# Questions at the Interface: A Minibinder on a Transcriptional Repressor

The starting design is a 68-residue minibinder that lays its strands against a helix and the neighboring strands of its target. That target is a transcriptional repressor from Actinomycetota, and the sequence shown may be one domain of it. These effects are computed: a model's judgment of each predicted complex, not a laboratory test, settles every outcome, and the structures are predicted too. Whether any of these designs really binds is unknown.

Target sequence: MSAQAKTSPQSAWAEHALTTLADAGYRRGGARTAVVEALAGHDCAVTALDLDDELRRRRPPVGRASVYRALEQLEQLGLVQRIEVCRGTAGFERVDPTGHHHHHAICRDCGRMVPFEDSSLERALEQVAGEMSFDVTEHDVVLRGRCERCAD

Starting design: RRQYRIREEELGPDGSLLAAELDLFVRDYVIAATAALHRDILTAVGPVLNARGREVAEMEIKMKVVPR

Structure prediction before any mutation:
């Protein structure tokens, strides 16, 4: 009964996401529940393609259109954020309800995505914003390279 | 765009940058990109180089801005 021993941050997010969907008028169950549960099971961002492949193997299987529709609905509700991995390929990550901010390193070859936080980067962005004629309301940093596995 | 040189030991095991050189890199990239304002988003894109001058990553910085 390990799943009931205590609530993990991923399980808490999943419960929040399903409640938010219900409050927005979407019924529980089906593809949306499967997508939420799969997202909760990933430690980092996952591509829509990888998620589609995972969910297509379930019983009952979840169709590709339903996966993408659910991801769009979750994004519209602020429950996930979309991250462009490469041209035409998107990854998705759970949004932390506390507003903690992080950035991503993405492997161009395999699509692996790793979150990172760096206080020096945040300070540099704040300093540059203060030197410009603009207030910065949001920022996002993506590193695209080859992970150690693909860099052989 | 200005190129920023990174040593290989400055990359984490997952390809993420370690902190030591990011401050200078961000300043040079964002300042160079301010003329490329498109709507309310500033985008800076450029190569990240190791100490040997080889590109090891591409960095993209997007900032949503409001004029002061």
């Amino acid at each position: 009964m390990s799943a009931q021993a205590k609530t993990s941050p991923q399980s808490a997010w999943a419960e929040h996401a399903l409640t938010t969907l219900a409050d927005a008028g979407y019924r529980r169950g089906g593809a949306r529940t499967a997508v939420v549960e799969a997202l909760a099971g990933h430690d980092c961002a996952v591509t829509a393609l990888d998620l589609d492949d995972e969910l297509r193997r379930r019983r009952p299987p979840v169709g590709r259109a339903s996966v993408y529709r659910a991801l769009e609905q979750l994004e519209q509700l602020g429950l996930v954020q979309r991250i462009e991995v490469c041209r035409g390929t998107a990854g998705f990550e759970r949004v932390d309800p506390t507003g903690h901010h992080h950035h991503h390193a993405i492997c161009r070859d395999c699509g692996r995505m790793v979150p990172f936080e760096d206080s020096s980067l945040e300070r540099a962005l704040e300093q540059v914003a203060g030197e410009m004629s603009f207030d910065v309301t949001e920022h996002d940093v993506v590193l695209r390279g080859r992970c150690e596995r693909c860099a052989d | 765009r200005r190129q920023y040189r990174i040593r290989e030991e400055e990359l984490g095991p997952d390809g993420s940058l370690l902190a030591a050189e990011l401050d200078l890199f961000v300043r040079d990239y964002v300042i160079a990109a301010t003329a490329a304002l498109h709507r309310d988003i500033l985008t800076a894109v450029g190569p990240v180089l190791n100490a040997r001058g080889r590109e090891v990553a591409e960095m993209e910085i997007k900032m949503k801005v409001v004029p002061r």

In the starting pose, the binder's strand 5 pairs backbone to backbone with the target's strand residues between Asp135 and Arg144. From the same strand, Met59, Ile61, Met63 and Val65 reach target residues such as Leu125, Phe134, Val136, Val141 and Leu143. Strands 2 and 3 cover the target's helix, where the binder's Leu22, Val26 and Val30 meet Leu121, Leu125 and Val128. At the binder's tail, Arg68 forms a salt bridge with the target's Asp135.

## Strands 1 and 2 and the loop between them

Problem: Glu9 sits on the binder's strand 1. What does the mutation Glu9 to Arg, a reversal of charge, do to the predicted binding?

Solution: Very little; this candidate is expected to bind about as well as the starting design, which remains the best design so far. Neither Glu9 nor Arg9 has a steady contact with the target, which probably explains why even a reversed charge goes unnoticed.

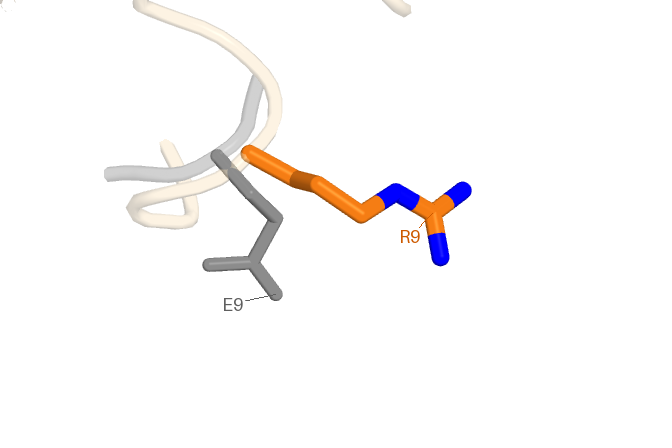
Close-up of Glu9 to Arg, with the old side chain gray, the new one orange and target residues blue, though none is close enough to be drawn. Only one of the repeated predictions is pictured each time, with dashes for its possible hydrogen bonds; a bond that most other predictions lack is treated as absent in the text.

Problem: Asp23 lies on strand 2. Does the mutation Asp23 to Asn, which removes a charge but keeps a similar size, matter?

Solution: The calculation neither favors nor disfavors it, and the best design so far is unchanged. Both side chains rest against the target's Ala124, a small nonpolar residue that presumably has little use for the charge. Elsewhere, the binder's Arg68 loses a hydrogen bond to the backbone of the target's Met132, without a visible penalty.

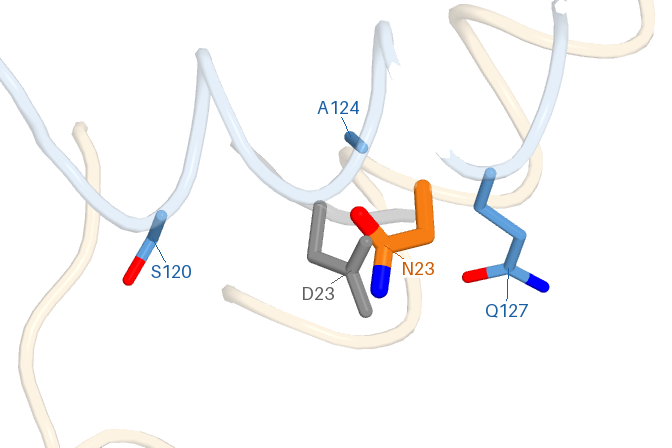
Close-up of Asp23 to Asn, with the target's Ser120, Ala124 and Gln127 drawn.

Problem: Ser16 is in the loop before strand 2. Can the mutation Ser16 to Gln, a longer polar side chain, find something to hold?

Solution: This candidate is predicted to bind about equally well, so it is not carried forward. Ser16 only grazes the target's Phe116 and Leu143, and Gln16 has no steady contact at all. With so little at stake originally, a flat result seems reasonable.

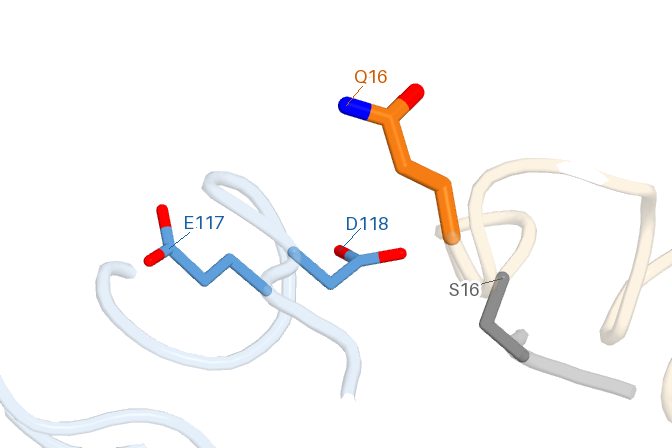
Close-up of Ser16 to Gln, the old binder laid onto the new pose, with the target's Glu117 and Asp118 drawn.

## Strand 5 and the loop at Leu17

Problem: Val65 is near the end of strand 5. What follows from the mutation Val65 to Asn, which trades a greasy side chain for a polar one?

Solution: The candidate is expected to be a far weaker binder, and the best design so far stays in place. Val65 packs against the target's Phe134; with Asn65, the model no longer settles on a trustworthy placement. A likely reason is that a polar amide is a poor partner for an aromatic ring that had a nonpolar neighbor.

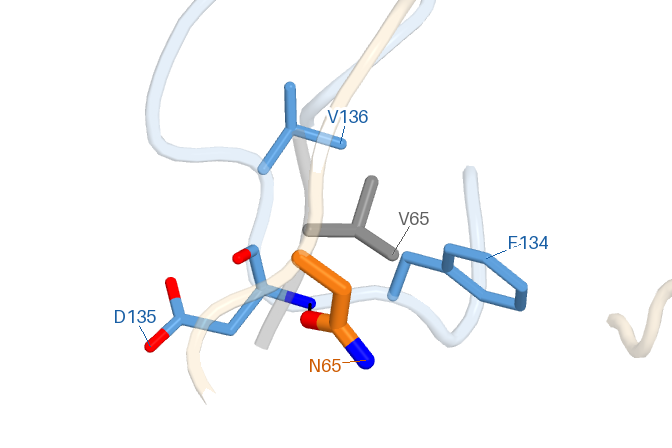
Close-up of Val65 to Asn, with the target's Phe134, Asp135 and Val136 drawn.

Problem: Three strand 5 positions change together: Glu58 to Met, Glu60 to Val and Lys62 to Asn. Can the strand do without these charges?

Solution: The calculation disfavors the trio, and it is dropped. Before the change, all three residues pair through their backbones with the target, at Arg144, Val142 and Asp140 respectively, and Glu60 also forms a salt bridge with Arg144. Afterward the pose is uncertain. Losing that charge pair may contribute, but the three mutations cannot be told apart here.

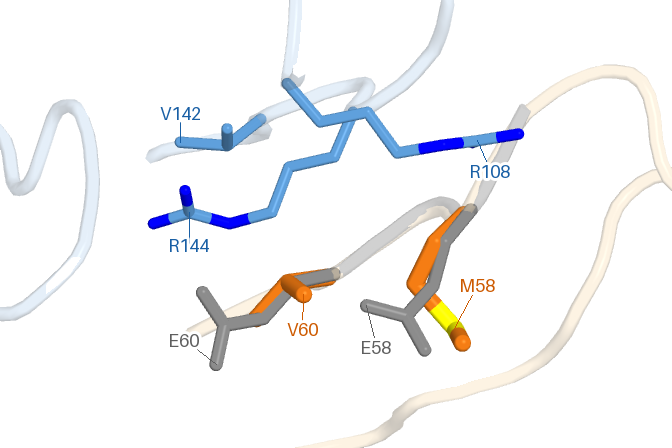
Close-up of Glu60 to Val and Glu58 to Met, with the target's Arg108, Val142 and Arg144 drawn.

Problem: Leu17 belongs to the loop before strand 2. Is the mutation Leu17 to Met, one flexible nonpolar side chain for another, a real change?

Solution: Not in predicted strength, which is about the same; the best design so far stands. The contacts do move, though. Leu17 packs on the target's Leu143 and Met17 does not, the pose shifts, and the binder's Arg68 loses its hydrogen bonds with the target's Ala129 and Ser133. Why this costs nothing is not clear from the contacts.

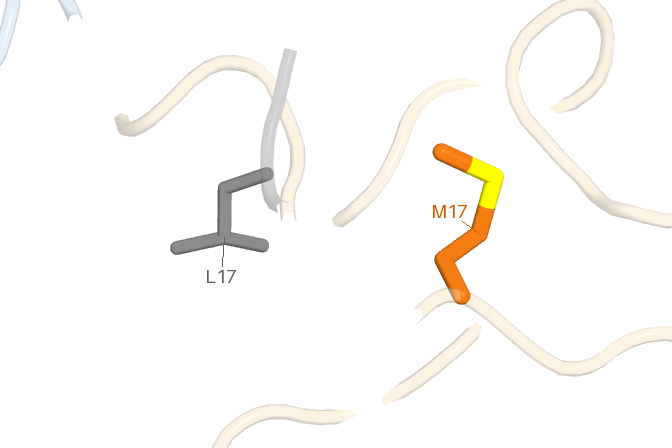
Close-up of Leu17 to Met, the old binder laid onto the new pose, with no target residue close enough to be drawn.

Problem: Glu60 is in the middle of strand 5. What does the mutation Glu60 to Ile do when made alone?

Solution: It is strongly disfavored by the calculation and goes no further. Glu60 pairs with the backbone of the target's Val142 and forms a salt bridge with Arg144, whereas the model has no reliable placement for Ile60. An uncharged side chain cannot answer the arginine's positive charge, which may be part of the reason.

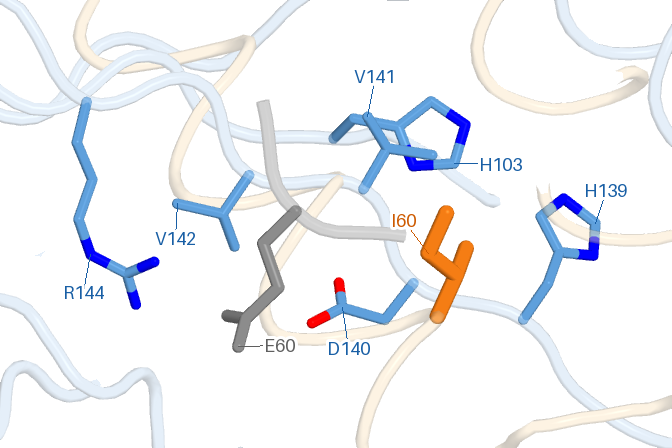
Close-up of Glu60 to Ile, laid onto the earlier design's pose, with the target's His103, His139, Asp140, Val141, Val142 and Arg144 drawn.

Problem: Val56 stands at the start of strand 5. How does the mutation Val56 to Asp, nonpolar to negatively charged, fare?

Solution: Badly: a far weaker binder is expected, and the best design so far is kept. Yet Val56 makes only slight contact with the target's Gly145 and Arg146. The new pose cannot be trusted, and the contacts do not explain so large a drop.

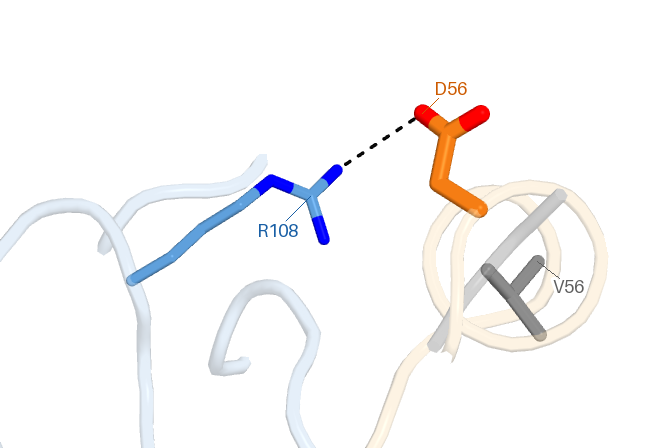
Close-up of Val56 to Asp, with the target's Arg108 drawn.

## The N-terminal end and the strands behind it

Problem: Three mutations arrive together: Arg2 to Lys in the N-terminal loop, Ala32 to Pro on strand 3 and Arg54 to Glu in the loop before strand 5. What is their joint effect?

Solution: This candidate is expected to be a stronger binder, so all three mutations are carried forward in a new best design so far. None of the changed residues touches the target steadily, before or after. Instead the pose shifts: the binder's Leu22 gains the target's Ser120 and Met63 gains His139, while Arg27 gives up its salt bridge with Glu131. The contacts do not show which mutation deserves credit.

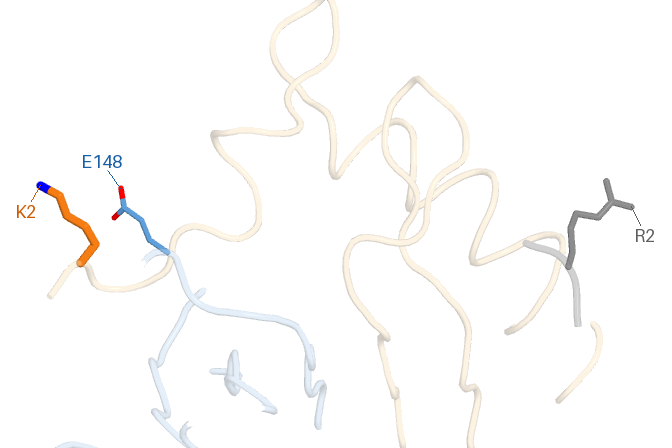
Close-up of Arg2 to Lys, the old binder laid onto the new pose, with the target's Glu148 drawn.

Problem: Glu9, on strand 1, comes up again. Does the mutation Glu9 to Asp, the same charge on a shorter side chain, register?

Solution: Hardly; predicted binding is level with the best design so far, which is retained. Neither residue has a steady target contact, so a shorter acid probably has nothing to gain or lose.

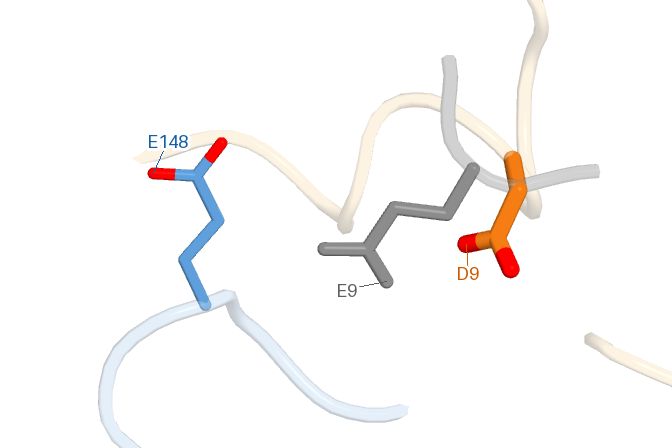
Close-up of Glu9 to Asp, with the target's Glu148 drawn.

Problem: Gln3 to Met in the N-terminal loop is combined with Met63 to Lys and Val65 to Lys on strand 5. Can the strand carry two new positive charges?

Solution: The calculation disfavors this candidate heavily, and none of it is kept. Met63 packs on the target's Leu125, Val136 and His139, and Val65 on Phe134; with the mutations, no dependable pose emerges. Placing charge against mostly nonpolar partners is a plausible cause, though the mutations are not separated.

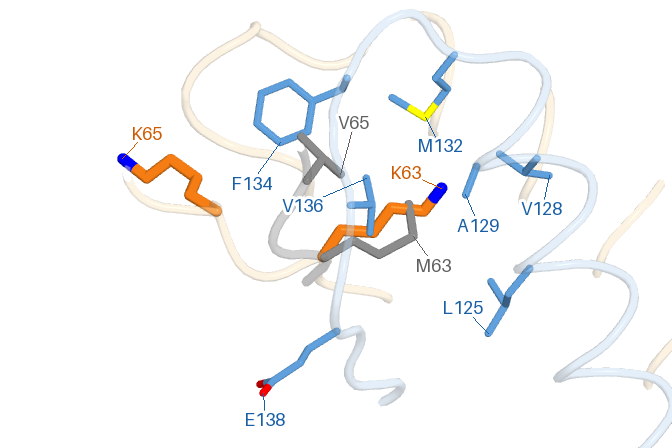
Close-up of Met63 to Lys and Val65 to Lys, with the target's Leu125, Val128, Ala129, Met132, Phe134, Val136 and Glu138 drawn.

Problem: Lys2 to Arg and Gln3 to Glu change the N-terminal loop while Leu22 to Gly strips a side chain from strand 2. Where does the balance fall?

Solution: On a far weaker predicted binder; the best design so far survives. Arg2 does gain a salt bridge with the target's Glu131. But Leu22 had packed on Ser120, Leu121 and Ala124, and Gly22 touches nothing steadily. The missing nonpolar side chain probably matters, although the three mutations came together.

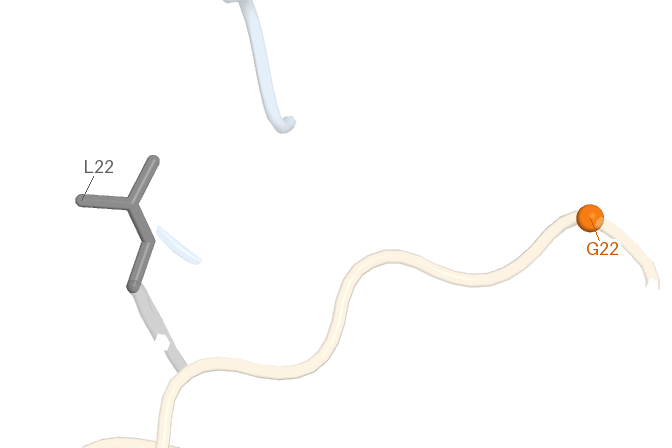
Close-up of Leu22 to Gly, the old binder laid onto the new pose, with no target residue close enough to be drawn.

## The chain ends and the middle of strands 3 and 5

Problem: Arg1 to Leu and Arg68 to Tyr alter the two chain ends, and Glu58 to Lys reverses a charge on strand 5. Do they add up to anything?

Solution: Overall, no change is predicted, and the set is left behind. Leu1 newly packs on the target's Phe116 and Leu143, and Tyr68 covers Ser133, Phe134 and Asp135. Lys58 keeps the backbone pairing with Arg144, which does not depend on side-chain charge. Why the added contacts bring no gain is unclear.

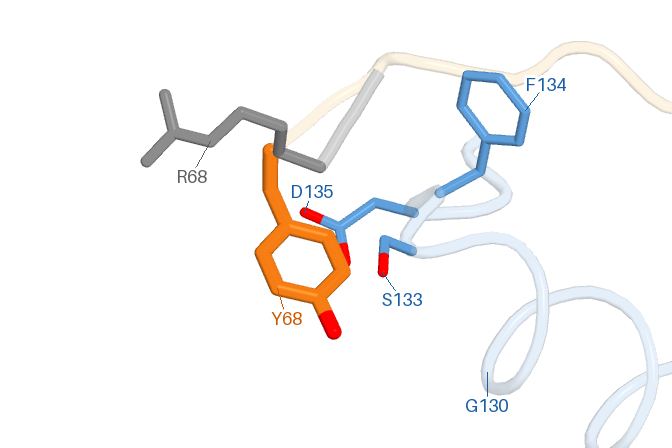
Close-up of Arg68 to Tyr, with the target's Gly130, Ser133, Phe134 and Asp135 drawn.

Problem: Arg1 to Tyr and Gln3 to Val sit in the N-terminal loop, and Lys64 to Trp puts a large aromatic on strand 5. Does the extra bulk help?

Solution: A weaker binder is expected, so the best design so far holds. Trp64 keeps the backbone bonds to the target's Thr137 and Glu138 and spreads onto His139 and Asp140, but the pose shifts and Met63 loses His139. These contacts do not settle the cause, and no single mutation can be blamed.

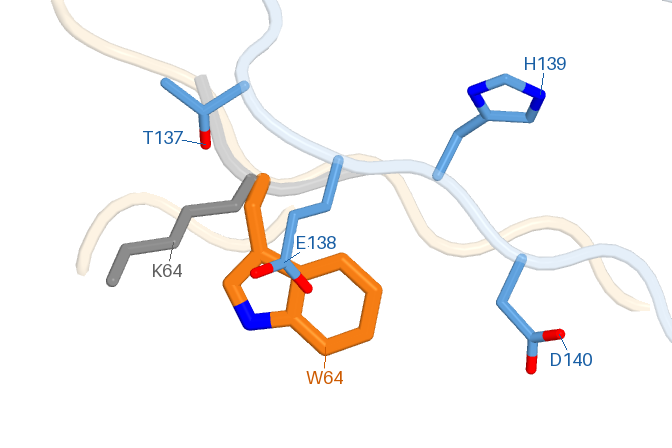
Close-up of Lys64 to Trp, with the target's Thr137, Glu138, His139 and Asp140 drawn.

Problem: Val30 is on strand 3. What does the mutation Val30 to Ile, slightly more nonpolar bulk, bring?

Solution: No real difference in predicted binding, and it is not adopted. Both side chains pack on the target's Val128, so the nonpolar match is probably already met. The binder's Tyr4 also picks up Ala105, Cys107 and Gly145, with no clear benefit.

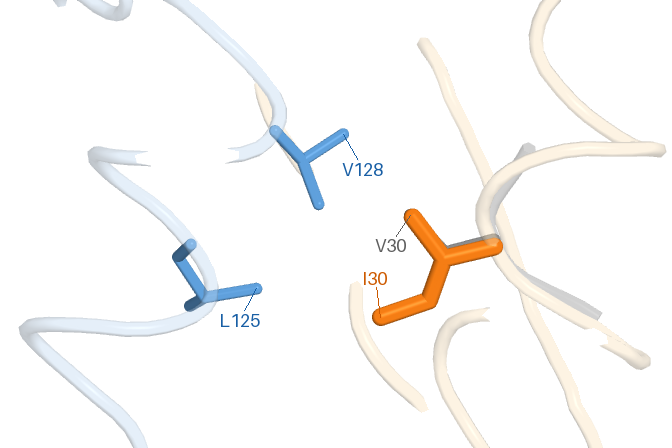
Close-up of Val30 to Ile, with the target's Leu125 and Val128 drawn.

Problem: Lys62 is in the middle of strand 5. Is the mutation Lys62 to Arg, positive for positive, noticed?

Solution: It is rated about even, leaving the best design so far as it was. The backbone pairing with the target's Asp140 persists and the charge is the same, which likely accounts for the quiet result.

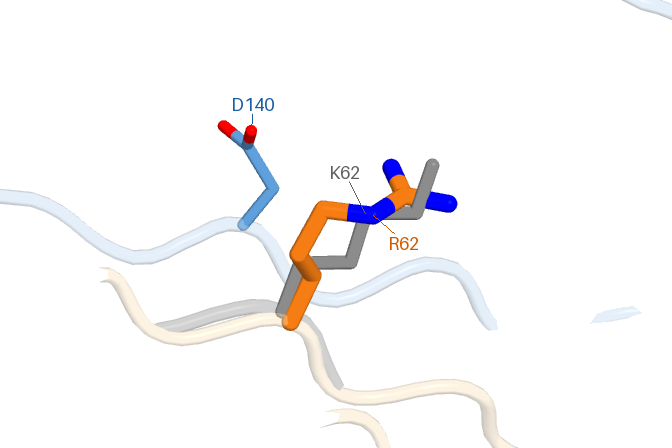
Close-up of Lys62 to Arg, with the target's Asp140 drawn.

## Strand 2 over the helix, and strand 5 beside it

Problem: Leu22 on strand 2 is tested again, this time alone. What does the mutation Leu22 to Phe, a larger aromatic, do?

Solution: The calculation favors it by a wide margin, and it becomes part of the best design so far. Leu22 packs on the target's Ser120, Leu121 and Ala124; Phe22 packs on Val128 instead. As the pose shifts, the binder's Gln3 hydrogen-bonds to Ser120 and Arg1 bonds through its backbone to Gln127. The larger nonpolar ring may favor this new seating.

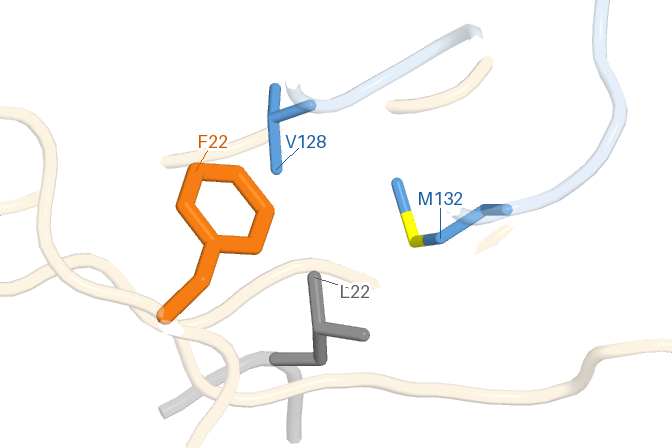
Close-up of Leu22 to Phe, the old binder laid onto the new pose, with the target's Val128 and Met132 drawn.

Problem: Ala57 is on strand 5. Is there room for the mutation Ala57 to Val?

Solution: Apparently not: a far weaker binder is expected, and the mutation is rejected. Ala57 only brushes the target's Leu143 and Arg144, while Val57 leaves the model without a credible pose. Its extra bulk may be the trouble.

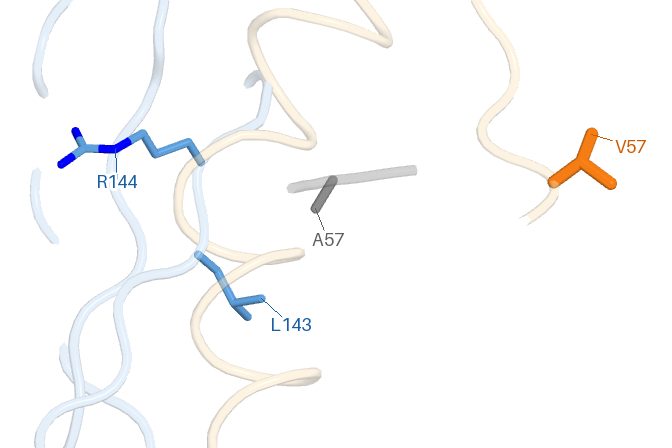
Close-up of Ala57 to Val, laid onto the earlier design's pose, with the target's Leu143 and Arg144 drawn.

## The overall best design

The overall best carries Arg2 to Lys, Leu22 to Phe, Ala32 to Pro and Arg54 to Glu, and is expected to be a far stronger binder than the starting design.

Final design: RKQYRIREEELGPDGSLLAAEFDLFVRDYVIPATAALHRDILTAVGPVLNARGEEVAEMEIKMKVVPR

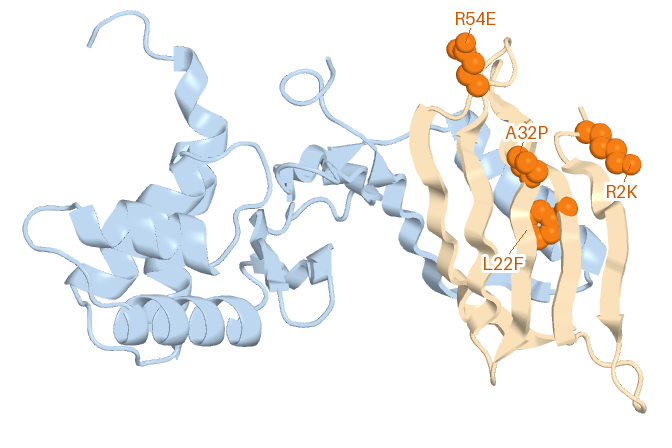
The whole final complex, with the target pale blue, the binder pale orange and the side chains that differ from the start shown as orange spheres.

## What this target wants from a binder

The predictions favor a strand that pairs with the target's backbone from Asp135 to Arg144, as strand 5 does. On it, Met59, Ile61, Met63 and Val65 supply nonpolar side chains for Leu125, Phe134, Val136, Val141 and Leu143. Position 65 should stay nonpolar: Asn alone fares far worse, and Lys does too, in company. Glu60 is best left as it is, and Ala57 small. An acid at position 56 is best avoided, for reasons the contacts leave open. Lys62 tolerates Arg.

Over the helix, position 22 wants a sizeable nonpolar side chain. Phe is strongly favored there, while Gly appears only in a losing combination. Val or Ile serves at position 30, against Val128. Position 9, away from the target, accepts either charge. Finally, new contacts alone are no guarantee: several candidates gain them without any predicted benefit.